# Mutating a nanobody against an aminomethyltransferase folate-binding protein

A methionine on one of the target's helices lay against a cluster of side chains from the nanobody's CDR2. Around it, the site combined hydrophobic patches, exposed loop backbone and several arginines. The target was an aminomethyltransferase folate-binding domain-containing protein from Pseudomonadota.

Target sequence: MTQTLSERAVIALTGPEAKSFLQGLVTNDVTKVAPDHPAYAALLTPQGKILFDFLVFASDDGLFLDCRKSVREALIKRLSMYKLRAQVEISPRDDLAVVLEGAADPRHPGLPPRGIAAITGTPADEAYLARRLELGIPEGDDFGSGALFALDAGFDELHGVAFDKGCYIGQELTARMKHRGTDRKRLLLATALEGALSQNTPVTSGDMALGDIISVYGAKGFALIRLDRLAEAKEPLVAAGLAVILTKQDWLV

Starting nanobody: QVQLQESGGGLVQAGGSLRLSCAASGSNFYFIIMGWYRQAPGKEREFVATILVDGDTDYADSVKGRFTISRDNAKNTVYLQMNSLKPEDTAVYYCAVYAVDLDNPGKYTDYWGQGTQVTVSS

A model of the two together, with the target as the first chain:
Amino acid sequence: MTQTLSERAVIALTGPEAKSFLQGLVTNDVTKVAPDHPAYAALLTPQGKILFDFLVFASDDGLFLDCRKSVREALIKRLSMYKLRAQVEISPRDDLAVVLEGAADPRHPGLPPRGIAAITGTPADEAYLARRLELGIPEGDDFGSGALFALDAGFDELHGVAFDKGCYIGQELTARMKHRGTDRKRLLLATALEGALSQNTPVTSGDMALGDIISVYGAKGFALIRLDRLAEAKEPLVAAGLAVILTKQDWLV
Amino acid sequence: QVQLQESGGGLVQAGGSLRLSCAASGSNFYFIIMGWYRQAPGKEREFVATILVDGDTDYADSVKGRFTISRDNAKNTVYLQMNSLKPEDTAVYYCAVYAVDLDNPGKYTDYWGQGTQVTVSS
């Protein structure tokens, strides 16, 4: 049975200007998207913070976006606000599922293959989450909403930003952060030794705050951490009274 | 081609107010995002405020509660009402827009104004 991600949803962008429309809005180069070559991208605030992330697939007459189901309606609304006279139709595709077969996932070779198909399939959302957490790969809620800069979240290392494309929303700050090389915060994997993490709680070493837990999955989660403070930490790391381990993922530079 | 003209800058005492305006002109353009940025001497240009075509706004933390951005879509004009001004607000204020050419719907371009000086004396 083909495995599906039931918490993902599909948006179709159809029409002769679908690629050029999306190209001016998102972090990655969607002109290079092809049947075996999907792209990872985000729509940012004008200030460079992540609003929506998604995978972009080629379709026969445009593009498909593979996005989190819970935000599909909001993403469609935001894209529709930008389209005006563009020759593109933006529509939800409830007849399509995100499947764990097809092309290599552009974010990391350890993730399962990814595609879009008109099938029911067997939900594999728990296994997919477990694999993401094993690799420490954030997505969706792990970025908050308008909370994290793309480069702090690892979008460069996840292959979600093109630095050699034309304009897009939030580009100026994103390009400046890359050029300066001053990424002092990173979104790291956090693991509680006992118990469950709590969202929006500080991570501390003694009296020094290192950052905050952003998202939680029981004992695991993602935390936005100041790396300079982590390097200076001399006490055990704690979040809401729980001992925690922070892991800098092996795919982070 | 889009032209941006800022106005409303000047010298003001701390605690005072100014209202900046920026009119965007150009046939067949749709201004998706309009905003204000500023650059103080010796500092990088920084974000102040943006407003989307639907009225959705965002502000830098340093100006929240003191500055209000608004736009008039019929006139393609963006405004920045600056209240409770501080010497730290002294900068050249730039109008910026993200626009699509309606004759080339896939072509999005940033345009920047020449800037208007705001000086807040203590």

All structures and outcomes here were predicted by computer, and none was measured experimentally. Residues are numbered sequentially along each chain, not by an antibody scheme. Every mutation was in the nanobody, and each mutant was compared with the reference, meaning the best design up to that point.

## Y108H

In CDR3, Y108 rested against the target's helical residues G24 and L25. With Y108H, the target was predicted to be held more weakly. The mutant could not be placed reliably on the target. Histidine's smaller, more polar ring may have covered this nonpolar patch less well.

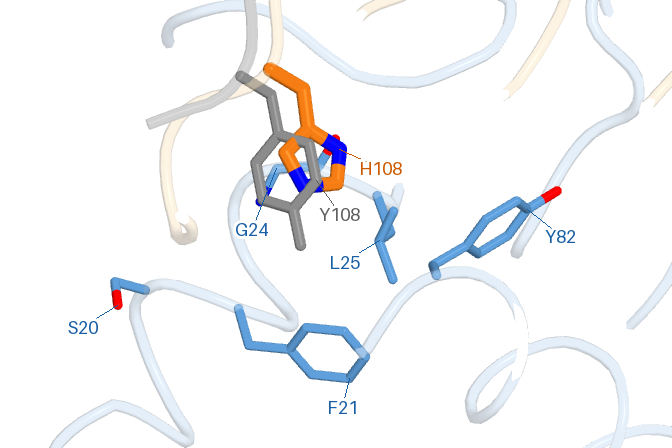
Y108H near target S20, F21, G24, L25 and Y82, with the old side chain in gray, the new one in orange and target residues in blue. Only one of the repeated predictions is pictured each time, with dashes for its possible hydrogen bonds; the text follows the consensus of the predictions, so the two can differ.

## D58N

D58 in CDR2 touched the target's loop residue Q47. Once D58N was made, predicted binding was poorer, and no dependable complex emerged. Asparagine keeps roughly the shape of aspartate but lacks its charge, so the carboxylate probably mattered.

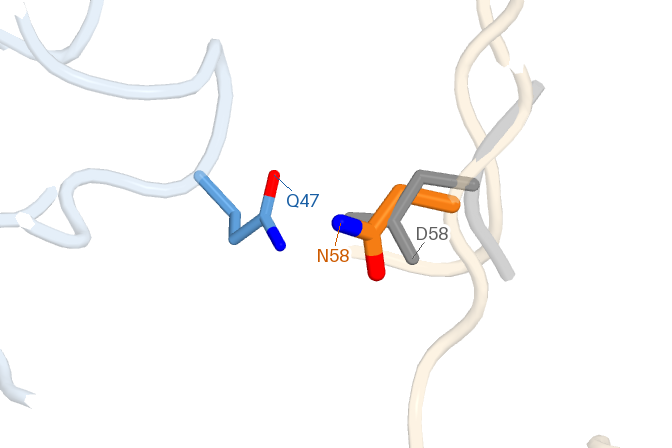
D58N beside target Q47.

## D56T

D56, also in CDR2, formed a salt bridge with the target's R78. The computed effect of D56T on binding was about neutral, and the reference stayed. Threonine made no lasting contact with the target, suggesting that the aspartate's bridge had contributed little overall.

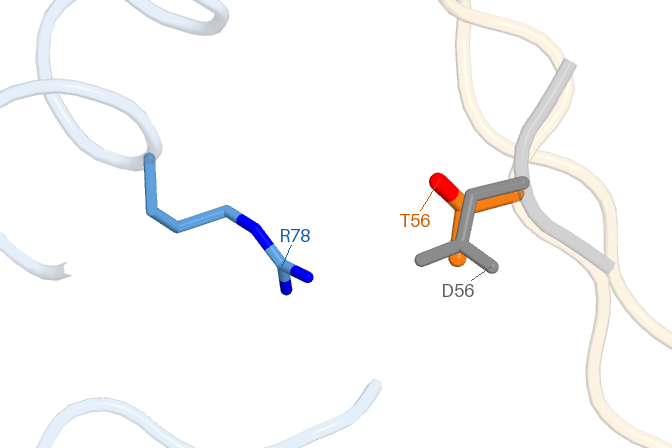
D56T beside target R78.

## D56E

D56E replaced the same partner of target R78 with a longer acid. It strengthened predicted binding and became the reference. E56 still formed the bridge, so the type of contact did not explain the gain. Its extra methylene may have let the charges meet with less strain, which would fit aspartate having been dispensable.

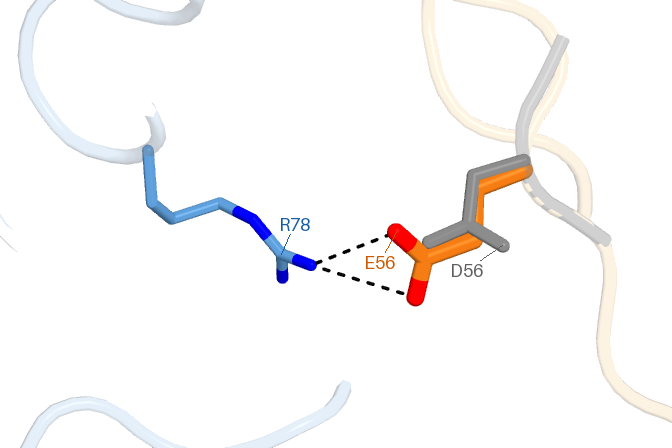
D56E beside target R78.

## D54E

D54 in CDR2 lay against the target's M81. The modelled interface after D54E was less stable. E54 still touched M81, but nanobody V53 lost that residue, L102 lost target L84, and Y108 lost target F21. With no salt bridge to improve here, the added length may simply have shifted the nanobody's seating.

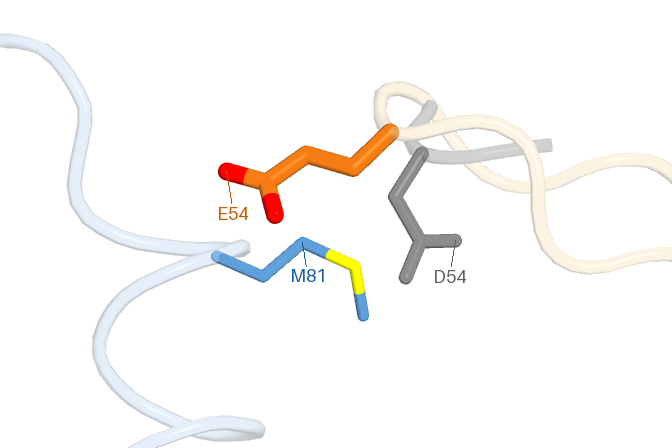
D54E beside target M81.

## D58R

D58R reversed the charge of the residue touching target Q47. The target was expected to be held far more weakly, and the binding orientation became uncertain. Together with D58N, this suggested a preference for an acid, with arginine's bulk and positive charge adding to the penalty.

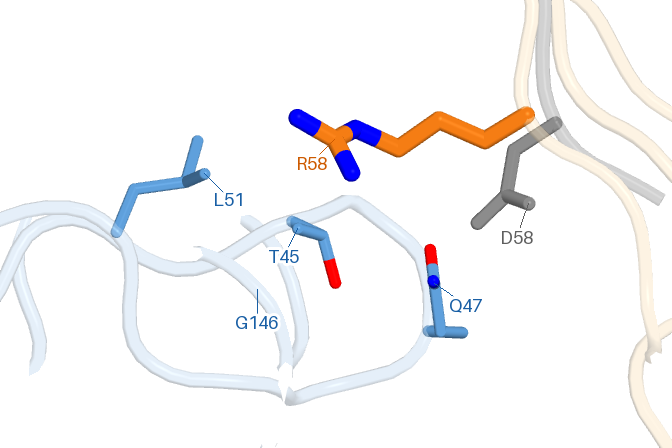
D58R near target T45, Q47, L51 and G146.

## L52D

L52 in CDR2 made a hydrophobic contact with target M81. With L52D, predicted binding was far poorer, and no trustworthy arrangement was found. Burying a carboxylate against methionine would cost it its water without supplying a charged partner, a likely reason for the drop.

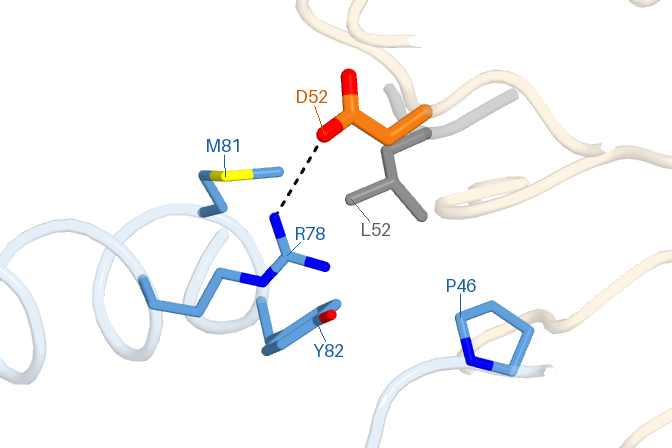
L52D near target P46, R78, M81 and Y82.

## T50H + D54I

In CDR2, T50 touched target P46 and hydrogen-bonded to Q47, while D54 met M81. The computed effect of T50H + D54I was strongly unfavorable, and the complex was poorly defined. Histidine may have crowded the target loop, but its effect could not be separated from that of isoleucine.

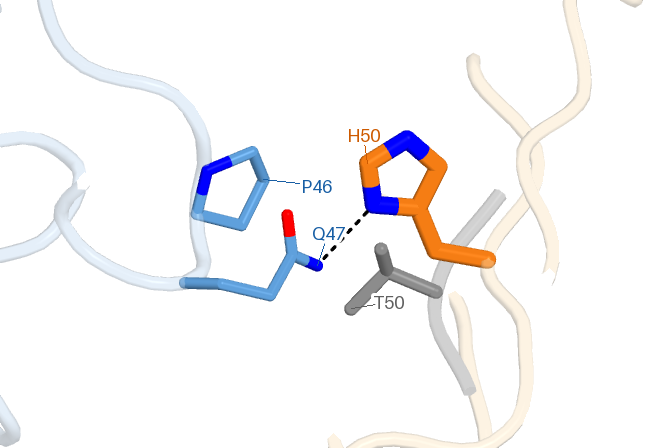
T50H near target P46 and Q47.

## L52Q + D54Y + G106N

L52 and D54 both contacted target M81, and G106 in CDR3 grazed S20 and F21. L52Q + D54Y + G106N greatly weakened predicted binding, leaving no reliable placement. A polar residue at 52 and a larger one at 54 echoed earlier losses, though no single mutation could be blamed.

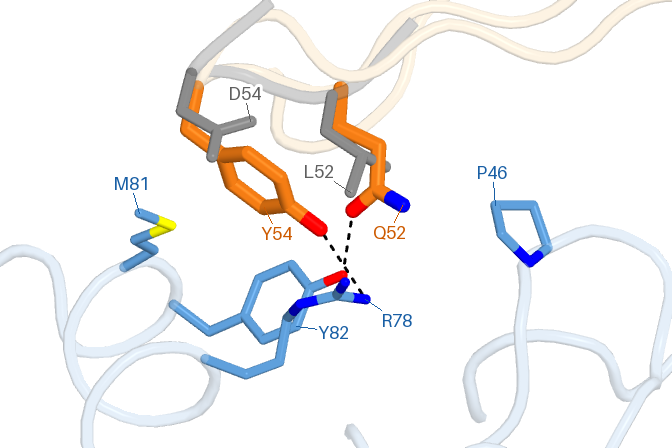
L52Q and D54Y near target P46, R78, M81 and Y82.

## V53K + L102E + Y108F

V53 in CDR2 touched target M81. In CDR3, L102 lay against target L84 and R85, and Y108 against F21, G24 and L25. After V53K + L102E + Y108F, the modelled interface was less stable.

K53 only brushed M81, E102 formed a salt bridge with R85, and F108 shifted to L25, Y82 and I169. Elsewhere, nanobody R45 lost its bonds to target E172 and R176, I33 lost target I169, and D110 came near the like-charged E172. These costs apparently outweighed the new bridge and some added packing.

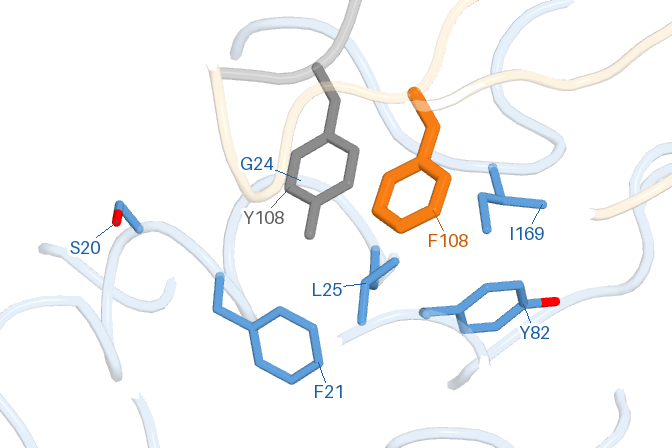
Y108F near target S20, F21, G24, L25, Y82 and I169.

## G106T

G106 made only glancing contact with target S20 and F21. With G106T, the target was predicted to be held more tightly, and this mutant became the reference. T106 nestled against E17, S20 and F21 and hydrogen-bonded to S20. Its neighbor P105 traded target E17 for R85, and Y108 lost F21. Threonine probably filled space that glycine had left empty, while offering a hydroxyl to the serine.

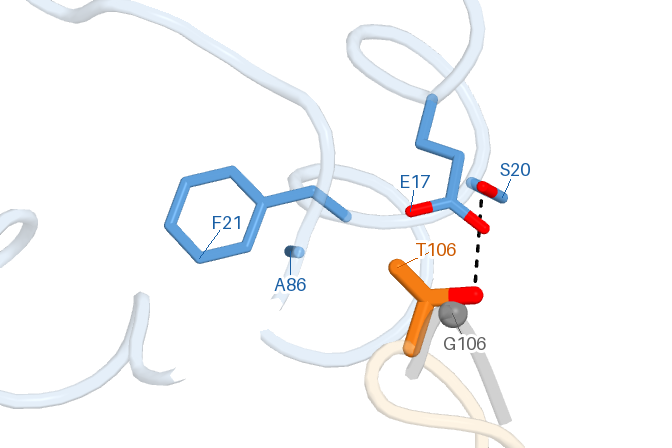
G106T near target E17, S20, F21 and A86.

## D110P

D110 in CDR3 skimmed the target's C167. With D110P, predicted binding was comparable, so the reference stayed. Proline made equally little contact. Nanobody Y98 lost its hold on C167 and its hydrogen bonds to the backbone of target G24 and Y168. Meanwhile, I33 and Y108 gained contact with target Y82, and V100 with L84. The losses and gains may have cancelled.

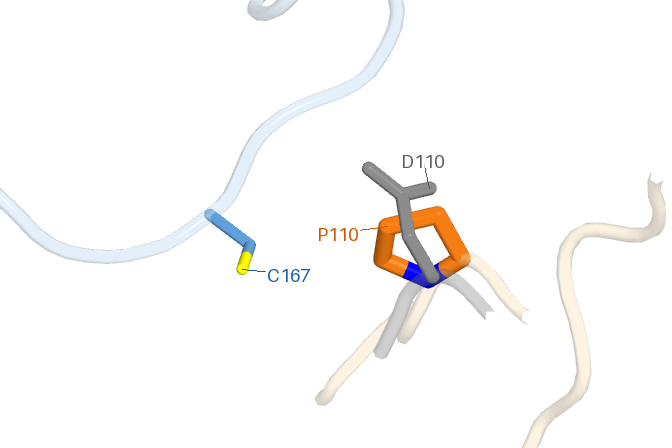
D110P beside target C167.

## V53L + L102R

V53 touched target M81, and L102 lay against R85. The computed effect of V53L + L102R was favorable, and both mutations entered the reference. L53 only grazed M81 and L84, while R102 made a hydrogen bond involving backbone with R85. Nanobody Y30 also reached R85, although Y108 lost a hydrogen bond to the backbone of target Y82. A backbone bond needs no opposite charge, which may explain how one arginine suited another, but neither mutation was tried alone.

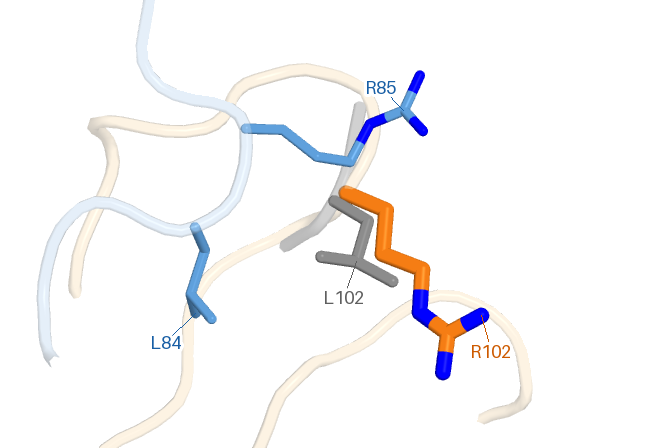
L102R near target L84 and R85.

## Y30D + D58E + D101S

Y30 in CDR1 lay against target L84 and R85, D58 by now only skimmed T45 and Q47, and D101 in CDR3 had no lasting target contact. Y30D + D58E + D101S strengthened predicted binding and became the reference.

D30 kept the L84 contact and formed a salt bridge with R85, perhaps offsetting R102, which now pressed against that like-charged arginine. E58 fitted against T45 and Q47, hydrogen-bonding to T45 and to the backbone of Q47. It retained the charge that D58N and D58R had removed, and added reach. S101 stayed clear of the target. The gain could be assigned only to the whole set.

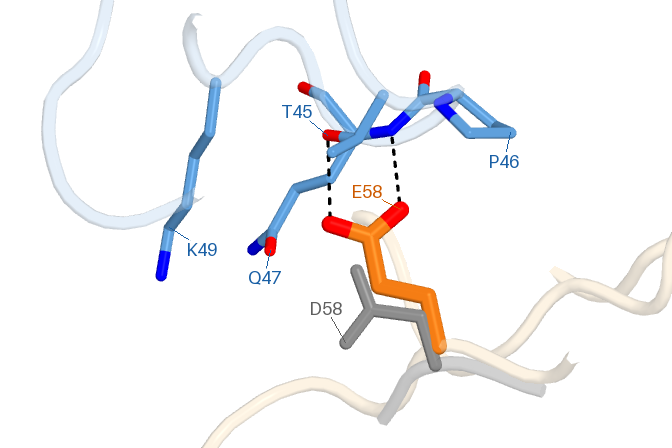
D58E near target T45, P46, Q47 and K49.

## The final design

The last reference was the best overall, carrying Y30D + V53L + D56E + D58E + D101S + L102R + G106T. Its predicted binding was far better than the starting nanobody's, and its interface was modelled with confidence.

Final nanobody: QVQLQESGGGLVQAGGSLRLSCAASGSNFDFIIMGWYRQAPGKEREFVATILLDGETEYADSVKGRFTISRDNAKNTVYLQMNSLKPEDTAVYYCAVYAVSRDNPTKYTDYWGQGTQVTVSS

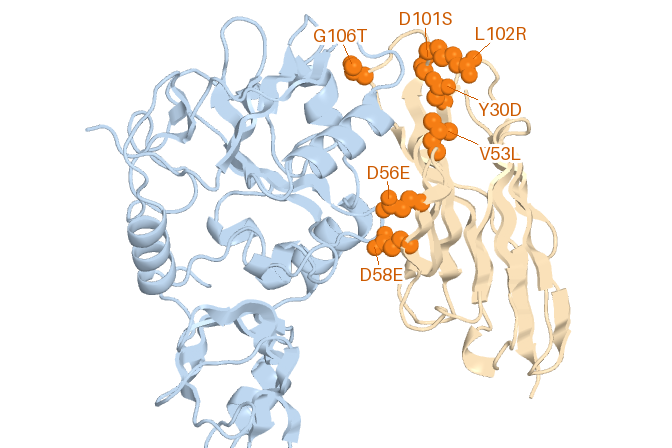
The final complex, with the target in pale blue, the nanobody in pale orange and side chains that differ from the start as orange spheres.

## What the predictions favored at this target

The predictions favored a nonpolar center, with nanobody L52 against target M81 and tyrosine at 108 over G24 and L25. Around it, they favored glutamate at 56 for target R78 and a small hydroxyl-bearing threonine at 106 for S20 and F21. Glutamate at 58 for the T45–Q47 loop, aspartate at 30 and arginine at 102 beside R85, and leucine at 53 were supported only in combinations.

Several unmutated residues also carried the modelled interface. I32 met target Y82 and L84, I33 met P46 and I169, and Y98 engaged G24 and the C167–I169 loop. In the framework, E44 and R45 paired with target R176 and E172, respectively.

The predictions argued against an acid at 52, histidine at 108 and loss of the negative charge at 58. Every mutant that replaced T50 or D54 also fared worse, though only D54E was isolated. Longer acids appeared useful where a polar partner lay within reach, and a new salt bridge was not enough when established contacts were lost elsewhere.